Engineer: How does a nanobody grip a site where charged side chains surround a small nonpolar patch? Burying a charge costs hydration, yet the patch offers little to pack against.

Analyst: That is the problem on this SnoaL-like protein from Nonomuraea, where the site spans a helix, a strand and nearby loops. No binder here has been made or assayed, so all structures and binding effects are predictions.

Engineer: The target sequence is: MTTRDLFDRQLAAIAGQDLEALLAQYHDDATVVRFDRVARGPAEIRELFTAYLSAKPQVDEIVSLQVTDDVIFYNAVMTIGGNRVTTYGTLVVRDGRVWRQTAAALPVT

The starting nanobody is: EVQLVESGGGLVQAGGSLRLSCVASGITISGNSMAWYRQPPGNERDWVATILRGSTLYADSVKGRFTVSRDNAKNTLYLQMNSLEPEDTATYYCWDAPNKIWGQGTLVTVSS

Here is the predicted structure of the unmutated complex.
Amino acid sequence: MTTRDLFDRQLAAIAGQDLEALLAQYHDDATVVRFDRVARGPAEIRELFTAYLSAKPQVDEIVSLQVTDDVIFYNAVMTIGGNRVTTYGTLVVRDGRVWRQTAAALPVT
Amino acid sequence: EVQLVESGGGLVQAGGSLRLSCVASGITISGNSMAWYRQPPGNERDWVATILRGSTLYADSVKGRFTVSRDNAKNTLYLQMNSLEPEDTATYYCWDAPNKIWGQGTLVTVSS
């Protein structure tokens, strides 16, 4: 499984509303950081993504994507909770799983 | 009332091709995030391909061989499978994410 395959599988899990597939991609000691919250470890990350998927996120467009051996940096337009937003994120991969992640959602201007 | 019905599975020789169809009724699939999954005999369901509004995504194992597409007029999702290998043997399911609906599955058997 390549770092690119991990990104594609994460998009598929989000678009497919598949919480368990999404969580399976995270390292046991992963940290996810957003403007409004920090989620550390499996229980907090489950809570974060349970709430996220309840807003029925749809991936509208991948605007840009940069992938290295272990880092993903993306810009995507999404519809979350009926609102169109531009999103940015970084995923750092360790042992084939997301170890550190930042994510931001901003209004489309 | 709301259903996804897959068809087009069957027995095919390695190197062959099949096209799977997933016909939706009771919902309109235009613009929906939809996916194909497969479950090999005795194994867990595995992701194959996803169609988004403007993009398609593929598992590494099928990239370059499989193509997901949608015909909005026929309310149908397709999976074109080329260069089939014995490892592609599975029951294939379509999934409509907004409505959280699975189809019944269609069996694909690839013989060597």

With each chain numbered sequentially, where do they meet?

Analyst: The binder's W47, L57 and S33 lie along the target helix, between D8 and A15. Its L52 and R53 meet the target strand at V59 and D60, while CDR3 touches target G16 and Q17. Framework residues D46 and K63 form salt bridges with target R9 and D8. Each variant is compared with the parent, the best design so far.

Engineer: What does T28S+G54R do, in CDR1 and CDR2?

Analyst: It is far superior by the score and becomes the parent. G54 only grazes target D60, whereas R54 forms a salt bridge with target E61. Position 28 has no stable contact either way. The new charge pair is the likelier cause, but the substitutions come together, so neither can claim the gain.

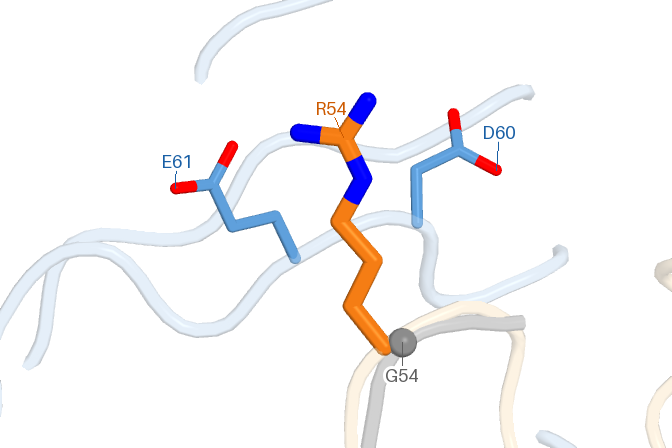
G54R beside target D60 and E61, with the old side chain gray, the new one orange and target residues blue. The close-ups each come from a single predicted structure, whose polar contacts are dashed; the discussion ignores those that don't recur across predictions.

Engineer: And S33A, in CDR1?

Analyst: Expect a weaker binder. Both serine and alanine rest against target A15, so the contacts don't explain the loss of ground.

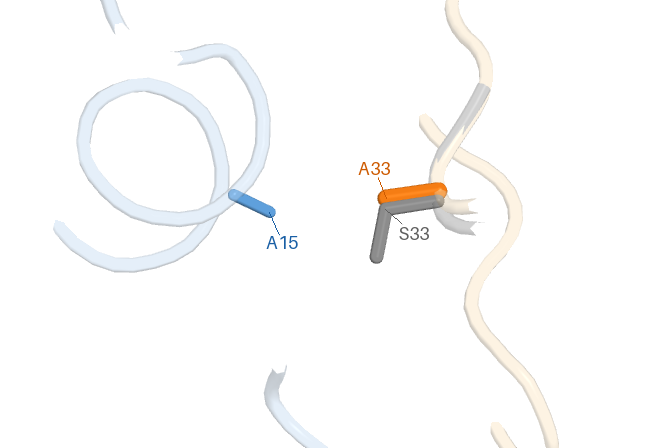
S33A with target A15.

Engineer: How does T50V fare, in CDR2?

Analyst: By the score it is far inferior. T50 brushes target A12, and with valine no reliable pose emerges. Valine has nearly the same shape but a methyl in place of the hydroxyl, which suggests that the polar group matters, perhaps within the binder itself.

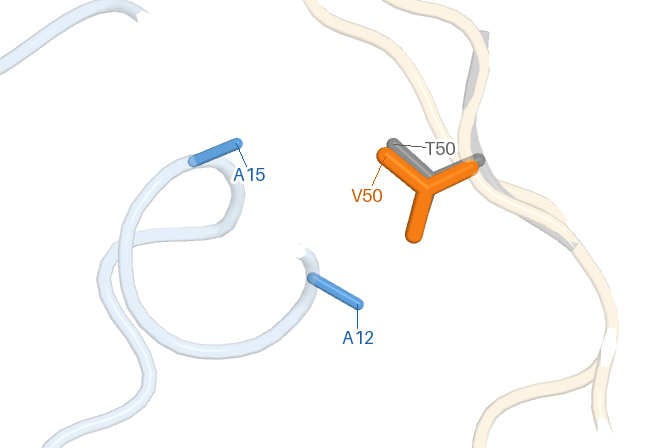
T50V laid onto the parent's pose, with target A12 and A15.

Engineer: What about S55V, also in CDR2?

Analyst: That variant is inferior by the score. Serine lightly touches target I62, while valine keeps no consistent contact. A nearby isoleucine evidently does not guarantee that a nonpolar side chain will fit.

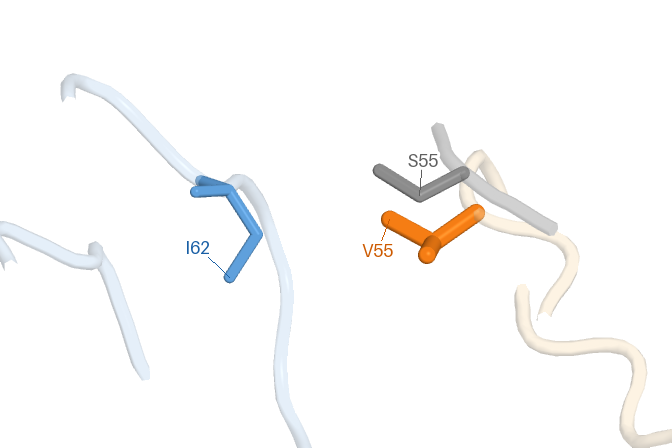
S55V with target I62.

Engineer: What happens with L52F, in the same loop?

Analyst: A much weaker binder is expected. Leucine sits against target V59, and the phenylalanine variant cannot be placed with confidence. The rigid ring may be the wrong shape for that spot.

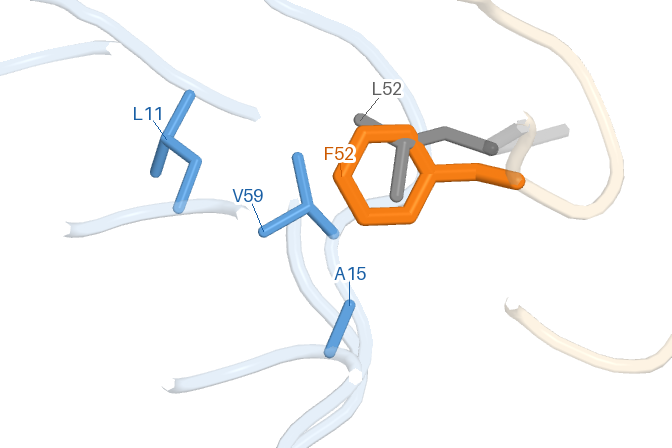
L52F with target L11, A15 and V59.

Engineer: And R54Y?

Analyst: It is far inferior by the score. The parent has arginine paired with target E61; the variant has no dependable pose. Tyrosine carries no positive charge and plausibly makes a poor partner for this acidic stretch.

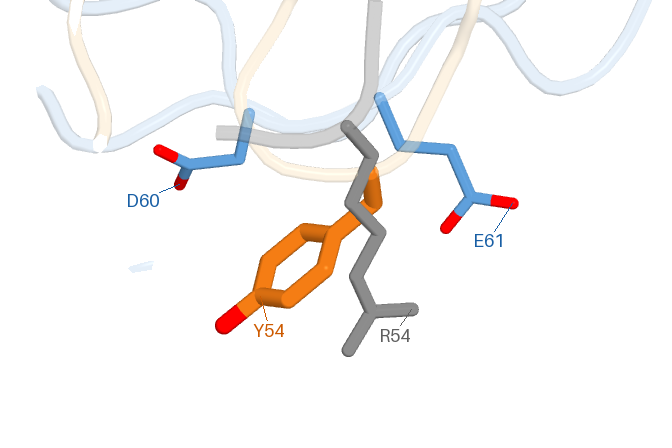
R54Y with target D60 and E61.

Engineer: How about L52I?

Analyst: This too is expected to bind much more weakly. Leucine's contact with target V59 gives way to an uncertain pose. Isoleucine has the same size but branches closer to the backbone, so together with phenylalanine it points to a need for leucine's particular shape.

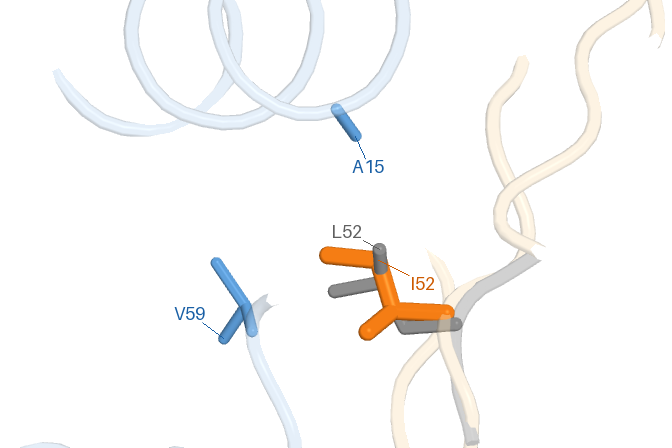
L52I with target A15 and V59.

Engineer: What does S33W give?

Analyst: A variant far inferior by the score, with no trustworthy pose. Serine already lies against target A15, so there is probably no room for an indole between the binder and the helix.

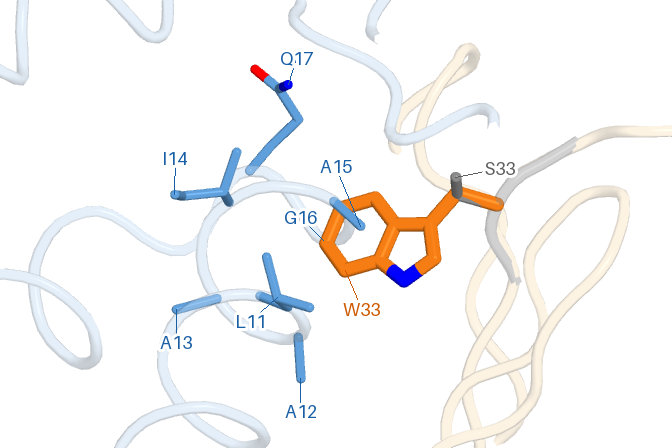
S33W laid onto the parent's pose, with target residues L11 through Q17.

Engineer: And A59L, at the end of the binder's CDR2?

Analyst: The prediction is weaker binding. Alanine skims target D5 and R9, and leucine skims only R9. The extra nonpolar bulk seems to find nothing useful among these charges.

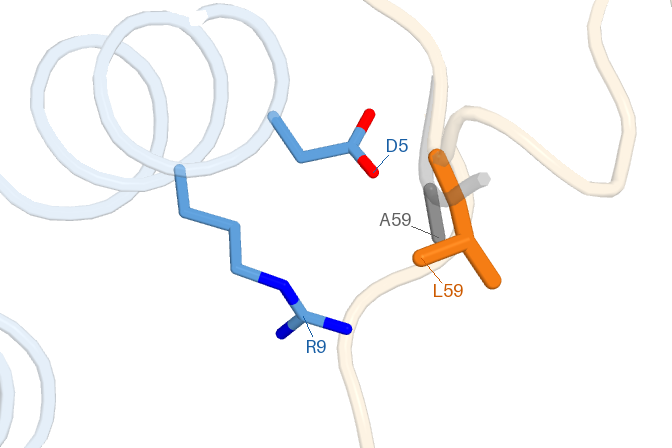
A59L with target D5 and R9.

Engineer: What about P98S, in CDR3?

Analyst: It is superior by the score and is carried forward in the new parent. Neither residue holds a contact with the target, so the contacts offer no explanation. Removing proline's backbone constraint might let the loop settle differently.

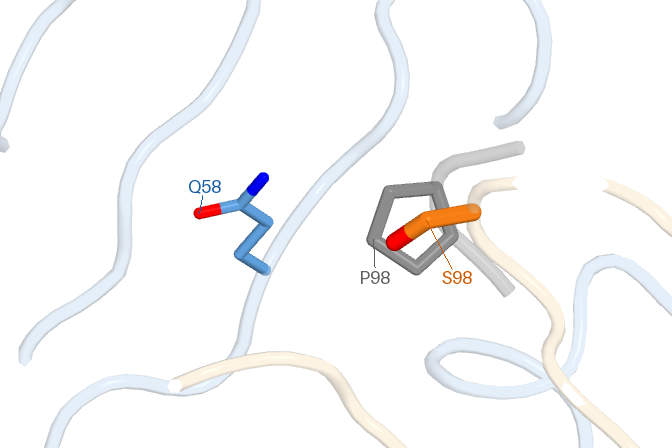
P98S with target Q58.

Engineer: How does R54K+W95S fare, spanning CDR2 and CDR3?

Analyst: It is expected to be a far weaker binder. In the current parent, R54 lies against target E61 and W95 hydrogen-bonds to the backbone of target G16. The variant's pose is unresolved. Lysine keeps the charge without arginine's flat guanidinium, and serine lacks tryptophan's reach, so either could be responsible.

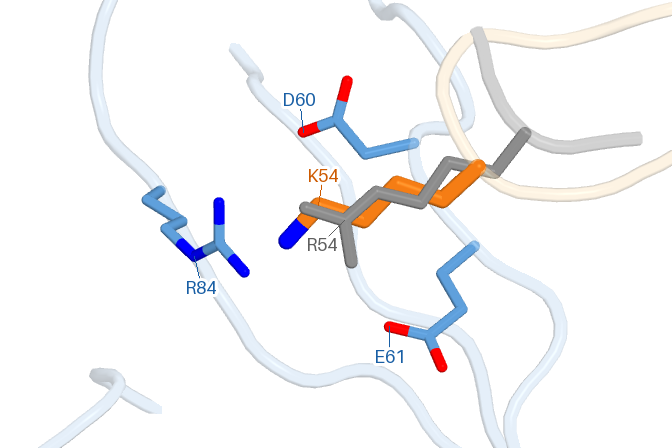
R54K with target D60, E61 and R84.

Engineer: And S33F+R54G?

Analyst: The score makes it far inferior. The parent touches target A15 through S33 and target E61 through R54, while the variant has no convincing placement. Crowding at the helix and loss of the arginine are both plausible causes, and this pair cannot separate them.

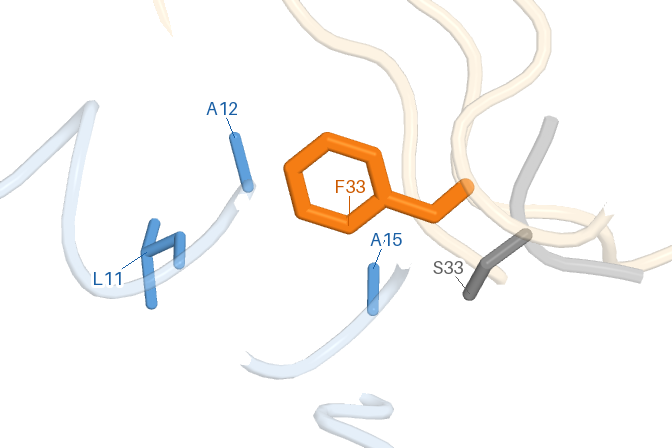
S33F with target L11, A12 and A15.

Engineer: What does S55K do?

Analyst: Much weaker binding is predicted. Serine's light touch on target I62 disappears, and lysine finds no lasting partner. Elsewhere, binder Y37 gains a hydrogen bond to target D18, while binder L57 loses contact with target D8. That hints at a shifted interface, possibly because a long cation fits poorly after R53 and R54.

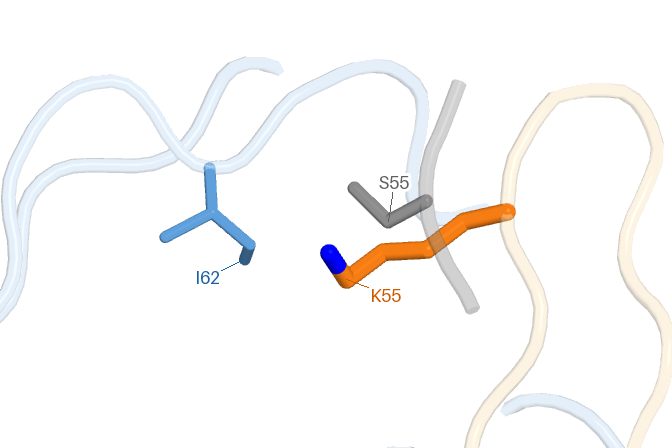
S55K with target I62.

Engineer: And A59K in the binder?

Analyst: It comes out inferior by the score. Where alanine lies lightly by target D5 and R9, lysine puts a positive charge near R9, and binder W47 loses its contact with target D8. Repulsion may contribute, but uncharged leucine also loses here, so limited room is the simpler shared explanation.

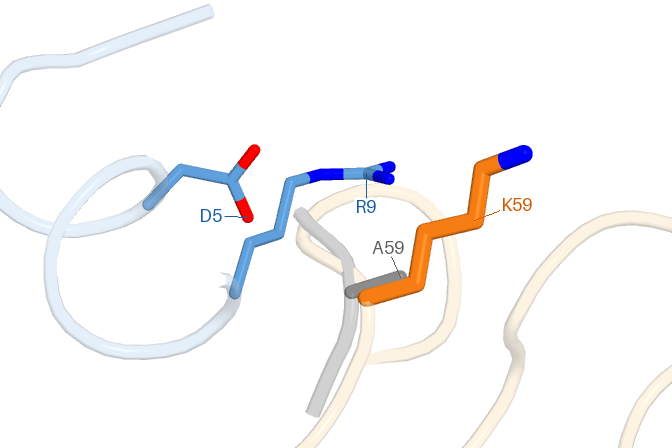
A59K with target D5 and R9.

Engineer: How does S55D fare?

Analyst: It is expected to be a stronger binder, and it becomes the parent. Serine only brushes target I62, whereas aspartate presses against it and hydrogen-bonds to its backbone. A short hydrogen-bond acceptor appears to suit this strand, a role that neither the valine nor the lysine side chain can fill.

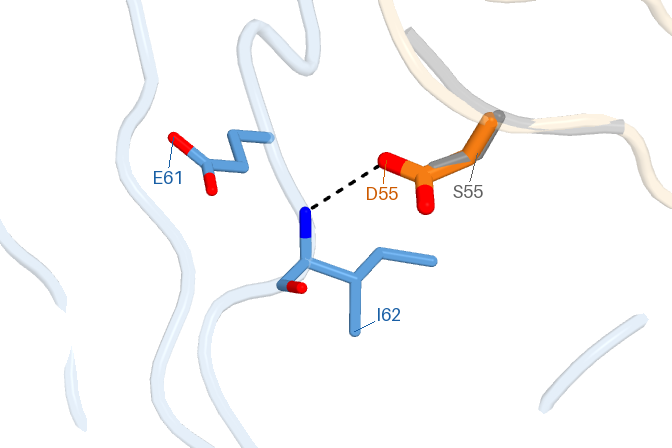
S55D with target E61 and I62.

Engineer: What about L57S+Y58H, in the binder's CDR2?

Analyst: That pair is far inferior by the score. In the parent, L57 covers target D8, L11 and A12, while Y58 only grazes target D5 and D8. The variant yields no reliable pose. Losing leucine's nonpolar packing is the more obvious suspect, though neither substitution is seen alone.

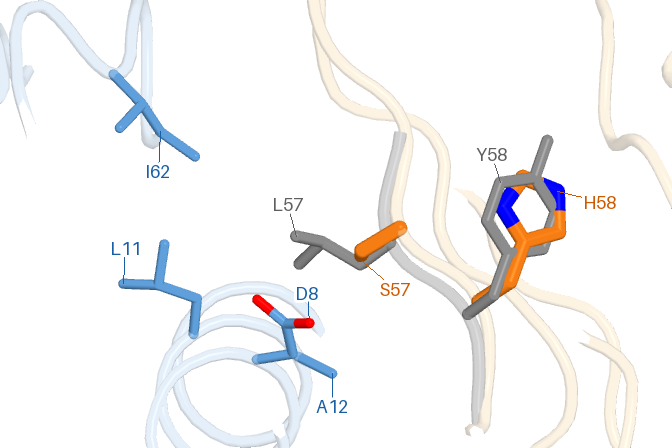
L57S+Y58H laid onto the parent's pose, with target D8, L11, A12 and I62.

Engineer: So which design is best overall?

Analyst: The one carrying T28S+G54R+S55D+P98S. It is far superior to the start by the score, and its interface is predicted with confidence. Its sequence is: EVQLVESGGGLVQAGGSLRLSCVASGISISGNSMAWYRQPPGNERDWVATILRRDTLYADSVKGRFTVSRDNAKNTLYLQMNSLEPEDTATYYCWDASNKIWGQGTLVTVSS

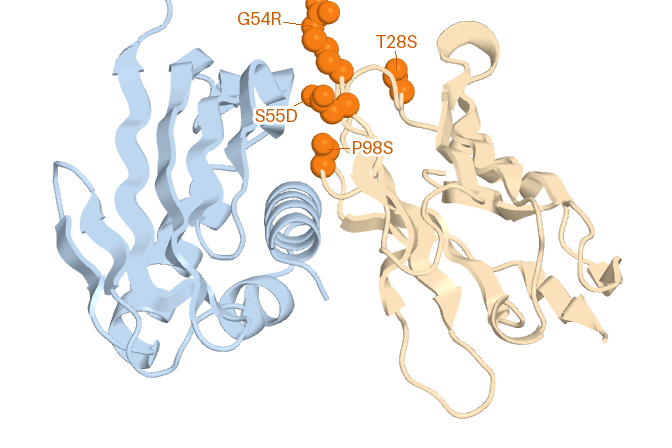
The final complex, with the target pale blue, the binder pale orange and side chains that differ from the start as orange spheres.

Engineer: What does this target want from a binder?

Analyst: Along the target helix, the predictions favor broad packing, supplied here by binder W47 and L57, with small residues alongside: serine at binder 33, threonine at 50 and alanine at 59. Binder K63 pairs with target D8. Where the helix ends, binder W95 hydrogen-bonds to the backbone of target G16, with binder A97 and K100 resting on target G16 and Q17.

Along the target strand, they favor leucine at binder 52 against V59, arginine at 54 against E61, and aspartate at 55 for the backbone of I62. Binder R53, never varied, adds a hydrogen bond to target Q58 and a salt bridge to target D60.

They disfavor added bulk at binder 33 and 59, removal of the hydroxyl at 33 or 50, isoleucine or phenylalanine at 52, tyrosine at 54, and valine or lysine at 55. Even conservative substitutions can be costly here, so each side chain needs to be judged by its shape and hydrogen bonding as well as its charge.